Interviewer: The target is the outer membrane insertion C-signal protein from Bacteroidota: MKKIVLLAFFGLFSLTVFSQTTITFHQSNLPFIGVNYQFGERFIPEFRVGTDSYFENMSAELAANYIFKKTDRFEFYGGAGLRVRSFDGVVVPIGLNIYPFEQKDFGFHIEGAPIIGFNDDSIFRGSFGLRYRFVKN

The starting minibinder is: KIKLIIKIILFFIESNKELYDLRKKIIKPKKKNKKEYVKNIKENNKKIQKEFLPQLFKFLKLIIELIKE

Co-folded model of the target and the binder:
């Protein structure tokens, strides 16, 4: 009985979480995929995983992005993050989200992110790709 | 508008394949060693960026075309 109530509660809670969750795909000199959650209108923490080695020597990255300008179809963001495991360092993402539809569930993005290495030389990561936000009507 | 969006998605998929093949060709992680992998990426980064940059510009052109419609 109590386990079923907990599962129902987590199931219901998960539905609301998914409505703000976005999956991102970035083609890059250091490609990655990510999952983020938008808190409010502007704050977007994102967890990213490097895909340049097909999950061998995977990097992990936690970024906090902030949308500093919005238009009808664009979101301009900047942020900071930490990258570990491969190319350890501080990441400074600056990017643009592009939404071709008014619902803003599917979109494109372009990002530039210098990575200031802790133990390695710095590298510049450029990326572009696709994003999809789970939106409930 | 829909045809252009599909074209951009297909371009993204093709770009991923091309750059994956390039990385596989020039980056040889003989050992699953983080330091050797990072070294190989650093040594070949200029070559990878040279192939990435034209694809980024092509993506931008498609995005600009999408915005203009």
């Amino acid at each position: 009985m109590k386990k079923i109530v907990l599962l129902a509660f987590f199931g219901l809670f998960s539905l609301t979480v998914f409505s703000q969750t976005t999956i991102t795909f970035h083609q890059s000199n250091l490609p990655f995929i990510g999952v983020n959650y938008q808190f409010g209108e502007r704050f977007i923490p994102e967890f990213r995983v490097g895909t340049d080695s097909y999950f061998e020597n995977m990097s992990a990255e936690l970024a906090a992005n902030y949308i500093f300008k919005k238009t009808d179809r664009f979101e301009f963001y900047g942020g900071a993050g930490l990258r570990v495991r491969s190319f350890d360092g501080v990441v400074v993402p600056i990017g643009l989200n592009i939404y071709p539809f008014e619902q803003k569930d599917f979109g494109f993005h372009i990002e530039g992110a210098p990575i200031i290495g802790f133990n390695d030389d710095s590298i510049f990561r450029g990326s572009f790709g696709l994003r999809y936000r789970f939106v409930k009507n | 508008k829909i045809k252009l969006i599909i074209k951009i998605i297909l371009f993204f998929i093709e770009s991923n394949k091309e750059l994956y093949d390039l990385r596989k060709k020039i980056i040889k992680p003989k050992k699953k060693n983080k330091k050797e992998y990072v070294k190989n990426i650093k040594e070949n980064n200029k070559k990878i960026q040279k192939e990435f940059l034209p694809q980024l510009f092509k993506f931008l052109k498609l995005i600009i075309e999408l915005i203009k419609e």

All structures and binding changes here are computed, not measured.

How does the first candidate, with binder replacements K28F and Q49L, bind compared with the start?

Designer: It is predicted to bind more tightly, and becomes the working design. In the binder's loop, K28 has no stable partner, whereas phenylalanine rests against target D52 and S53. In helix 2, leucine trades a hydrogen bond to target F124's backbone for packing against that residue. Either replacement could explain the gain.

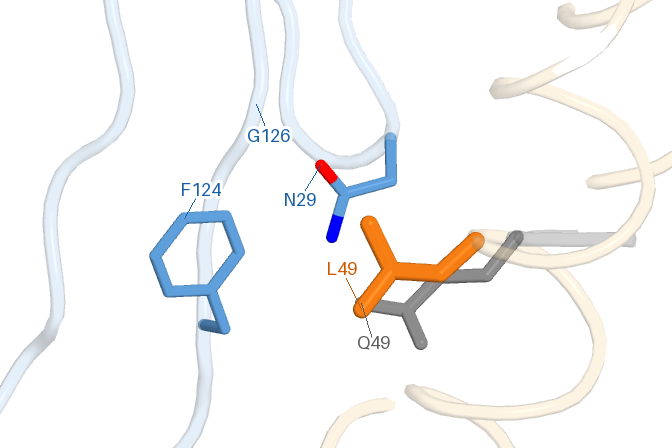
Q49L, with the old side chain gray, the new one orange, and target N29, F124 and G126 blue. These views use one predicted model apiece and draw its polar contacts as dashes; a bond that most other predictions lack is treated as absent in the text.

Interviewer: My colleague wonders whether K1A with I41K binds better or worse.

Designer: Predicted binding is comparable, so neither is kept. Alanine gives up the binder tip's contact with target F101. In helix 2, lysine stays against target F87, adding a hydrogen bond to S86 and a salt bridge to D120. Gains and losses may cancel.

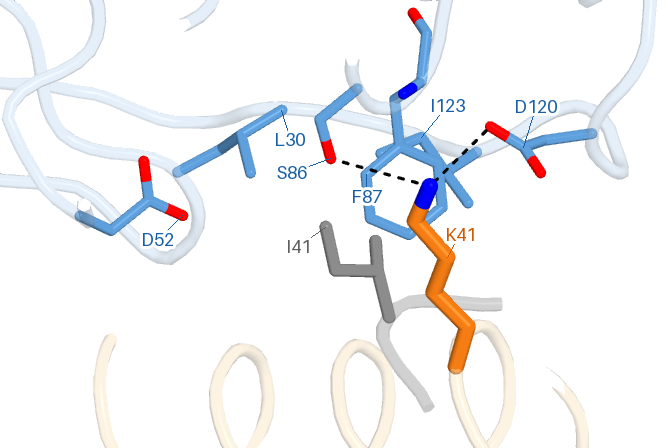
I41K near target S86, F87 and D120.

Interviewer: Imagine the working design with K1L and I48Y. How would affinity compare?

Designer: Predicted affinity is far lower. Leucine only grazes target F101, while tyrosine in helix 2 meets target N29, as isoleucine does. These small changes don't explain so large a drop.

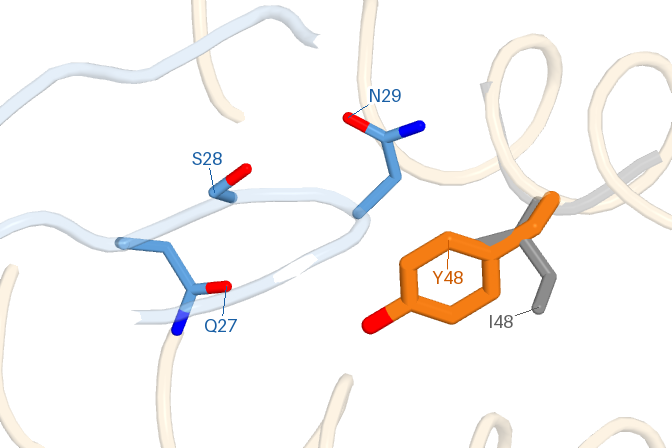
I48Y near target Q27, S28 and N29.

Interviewer: Would R23I with L56M tighten or loosen the grip?

Designer: Loosen it greatly, in the prediction. In helix 1, isoleucine cannot make arginine's hydrogen bond to the target's S28 backbone. Methionine in helix 2 keeps leucine's partners, target I110 and F128, so I suspect the arginine's loss.

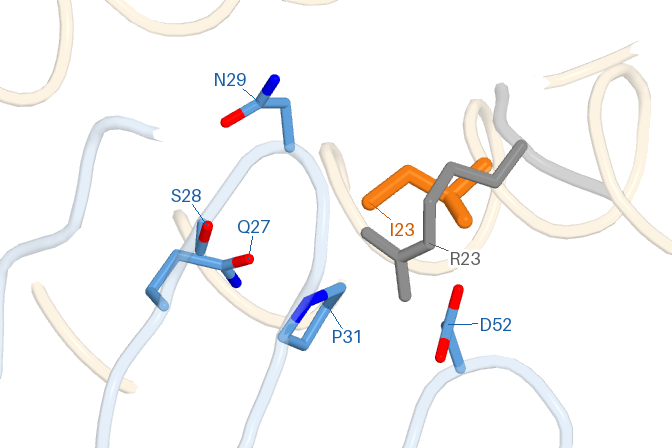
R23I near target S28, N29, P31 and D52.

Interviewer: Does F28Y with F52T tend to improve or spoil binding?

Designer: Seemingly neither, as modelled. Tyrosine adds a hydrogen bond to target D52's backbone. In helix 2, the smaller threonine keeps target S28 but loses G126, S127 and F128. The working design stands.

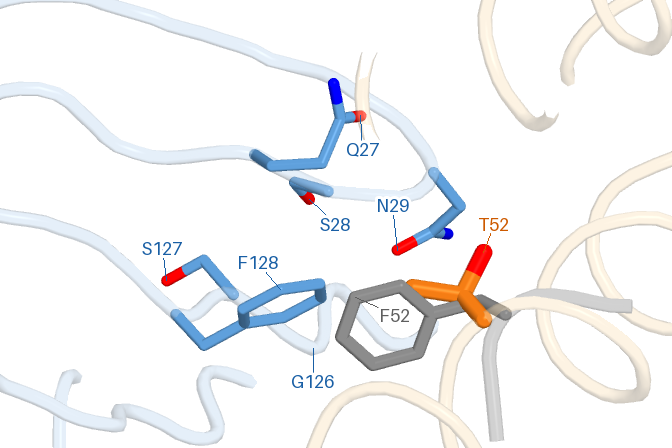
F52T near target S28, G126, S127 and F128.

Interviewer: Describe how the candidate with F12L and F59Y binds.

Designer: About as the working design is predicted to, so it isn't adopted. In helix 1, leucine retains only F128 and L130 from phenylalanine's broad target patch. In helix 2, tyrosine keeps an aromatic ring and hydrogen-bonds to the backbone of target H109 and G129, perhaps compensating.

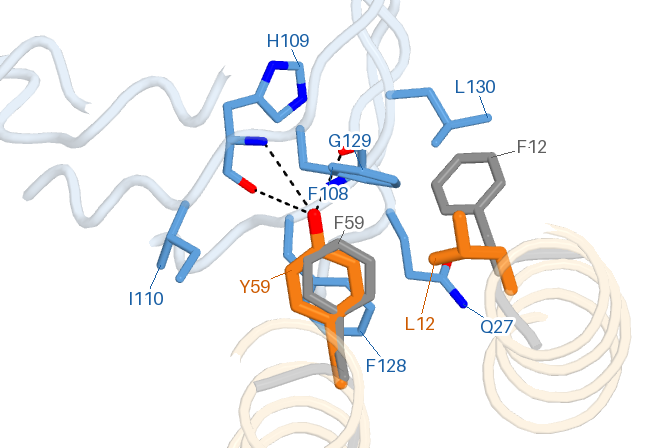
F59Y and F12L near target H109, F128, G129 and L130.

Interviewer: My colleague asks about F28L with F59L. What is your opinion?

Designer: I expect poorer binding. Binder L28 preserves the loop's contacts, but L59 holds only target F128, losing F108, I110 and G129. Spanning that hydrophobic patch may take a ring.

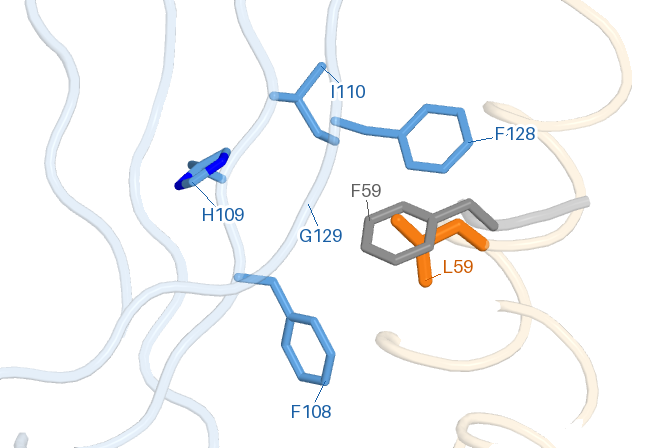
F59L near target F108, I110, F128 and G129.

Interviewer: Suppose the only differences are I8F and I63R. What happens to affinity?

Designer: Computed affinity falls sharply. Phenylalanine in helix 1 still meets target F108, whereas arginine in helix 2 keeps target I98 but loses F108. A charge probably suits this greasy surface poorly, though the bulkier ring could also contribute.

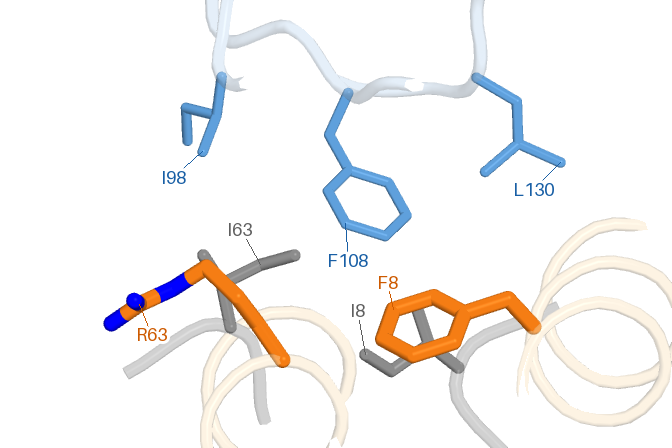
I63R and I8F near target I98, F108 and L130.

Interviewer: Would R23I with Q55H make the grip tighter or looser?

Designer: Looser, by prediction. Histidine in helix 2 lies against target F128, as glutamine does. Isoleucine touches target P31 and D52 but again lacks the bond to S28, a plausible cause.

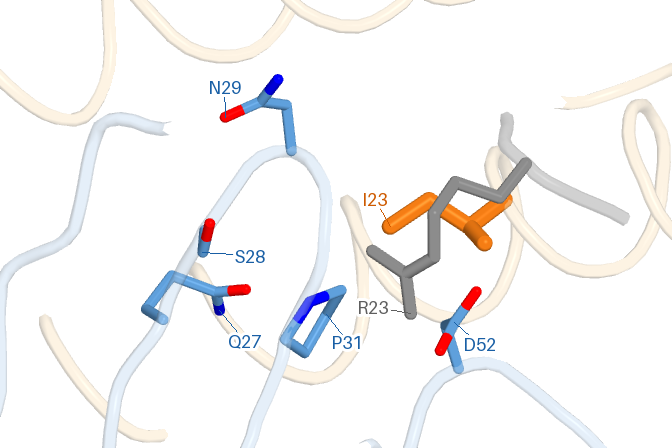
R23I near target S28, P31 and D52.

Interviewer: Do I9Y and N16T help or harm binding?

Designer: They are predicted to harm it. Both sit in helix 1. Tyrosine keeps isoleucine's partners, target F106 and L130, while threonine largely loses asparagine's contact with target Q27. That loss or tyrosine's bulk could be responsible.

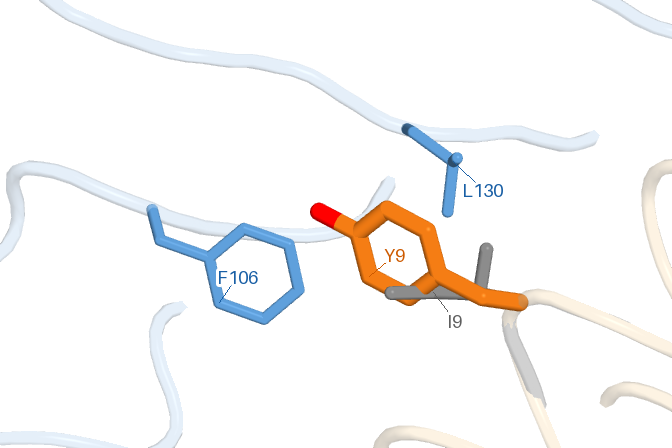
I9Y near target F106 and L130.

Interviewer: How does F12Q with N33L compare with the working design?

Designer: It binds far more weakly, as modelled. Glutamine hydrogen-bonds to target F128's backbone but abandons F25, H26, Q27 and L130. Leucine replaces an unengaged loop residue and merely brushes target N57. Lost hydrophobic packing seems the likelier cause.

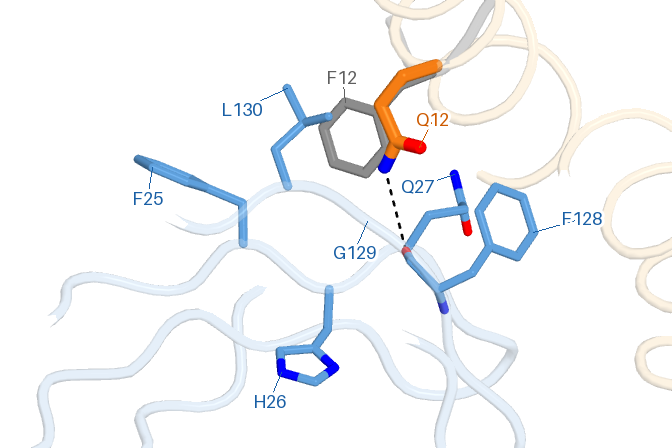
F12Q near target F25, F128 and L130.

Interviewer: What should I tell my colleague about F11N with F12V?

Designer: That predicted binding is comparable, and neither is kept. Asparagine nearly loses the ring's contact with target F128, but valine still reaches target F25, F128, G129 and L130. Binder position 12 seems to need hydrophobicity more than a ring.

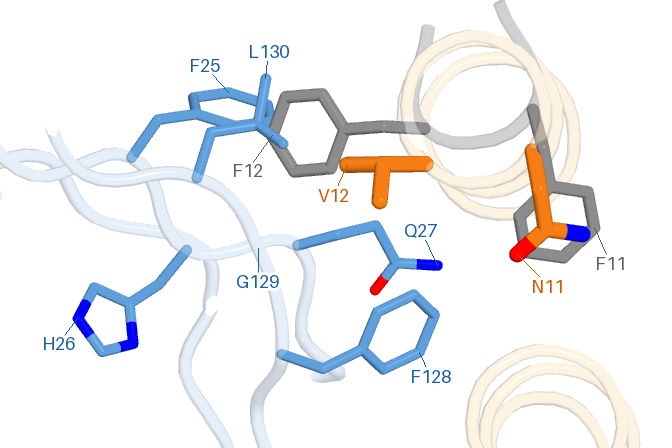
F12V and F11N near target F25, F128 and L130.

Interviewer: Picture a candidate with I8K and F28K. Where does its affinity stand?

Designer: Far lower, by prediction. Binder K8 loses isoleucine's hold on target F108, and K28 leaves target D52 and S53 for Y54. Both exchange hydrophobic packing for a charge, and their effects can't be separated.

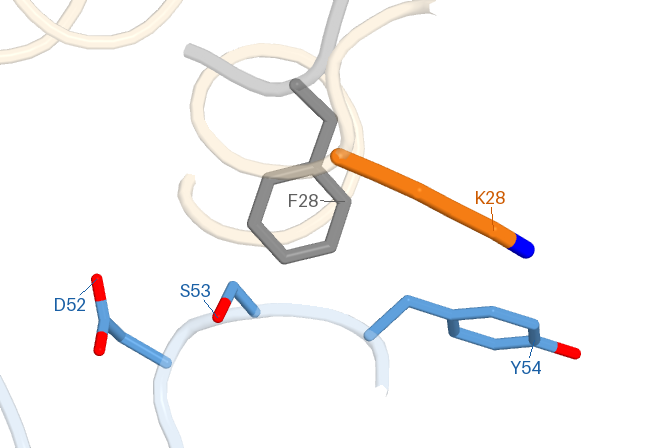
F28K near target D52, S53 and Y54.

Interviewer: Would K42G with L56G strengthen or slacken the hold?

Designer: Slacken it, the modelling suggests. Lysine's salt bridge to target D120 disappears, as does most of leucine's packing against target I110 and F128. Glycines may also destabilize helix 2.

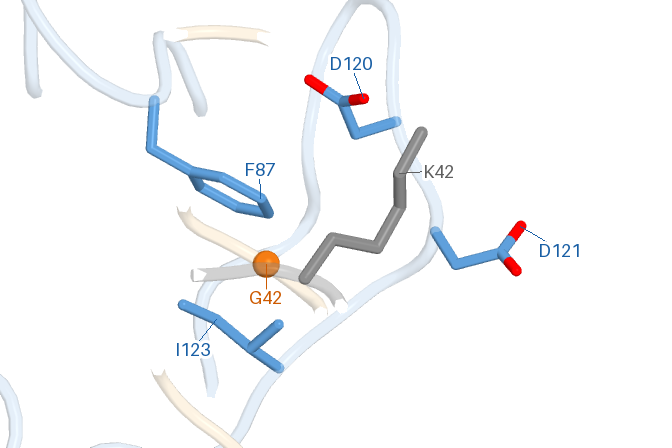
K42G near target F87, D120, D121 and I123.

Interviewer: Does R23I with F52L improve or spoil binding?

Designer: It is expected to spoil it. Leucine keeps target S28 and F128 and exchanges G126 and S127 for Q27. Isoleucine again forfeits the bond to target S28, a loss shared by every R23I candidate.

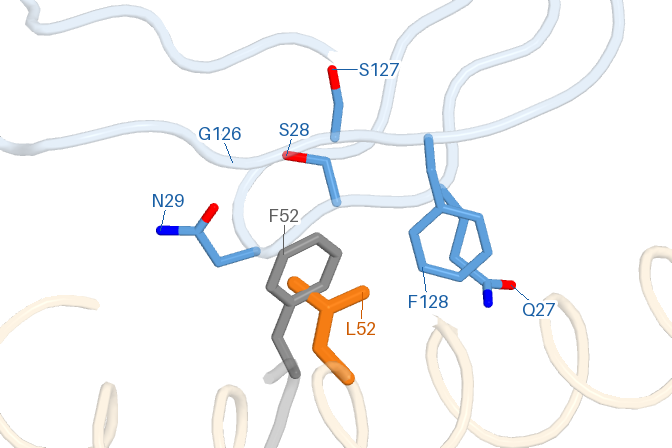
F52L near target Q27, S28 and F128.

Interviewer: Describe binding with R23E and Q55K.

Designer: It is predicted to be weaker. Lysine preserves glutamine's contact with target F128. Glutamate loses the bond to target S28 and the contact with D52, whose like charge may repel it.

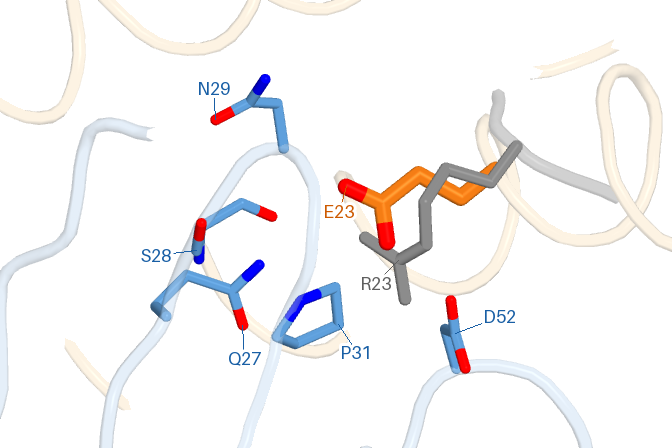
R23E near target S28, N29, P31 and D52.

Interviewer: My colleague asks whether I5M with L60S binds more strongly or more poorly.

Designer: More strongly, by prediction, so both are kept. In helix 1, methionine meets target F101 and F106, as isoleucine does. In helix 2, serine hardly reaches target I110, which leucine rests against. The contacts don't explain the gain.

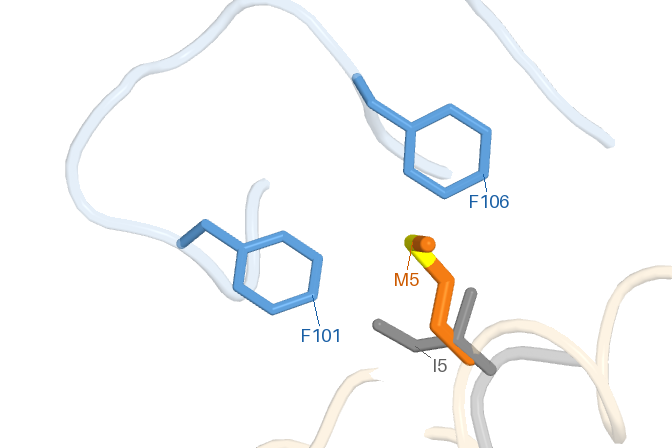
I5M near target F101 and F106.

Interviewer: Which design is best overall?

Designer: That one, carrying I5M, K28F, Q49L and L60S. It is predicted to bind far better than the start, with a confidently modelled interface: KIKLMIKIILFFIESNKELYDLRKKIIFPKKKNKKEYVKNIKENNKKILKEFLPQLFKFSKLIIELIKE

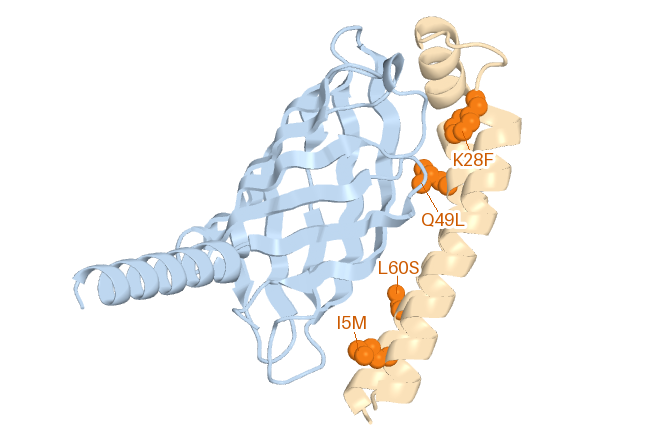
The final complex, with the target pale blue, the binder pale orange and side chains that differ from the start as orange spheres.

Interviewer: What does this target want from a binder?

Designer: The predictions favor hydrophobic side chains at binder positions 8, 12 and 63 and an aromatic ring at 59, covering the target's strands around I98, F108, F128 and L130. They also favor binder R23, which bonds to target S28's backbone and pairs with acidic D52. Binder F28 with L49, and M5 with S60, are favored as pairs, while the rings at 11, 12 and 52 appear replaceable in some combinations.

Since the replacements come in pairs, single-position lessons are inferences. The predictions argue against charges at binder positions 8 and 63, glutamine at 12, glycines at 42 and 56, losing R23, and the pairings K1L with I48Y and I9Y with N16T.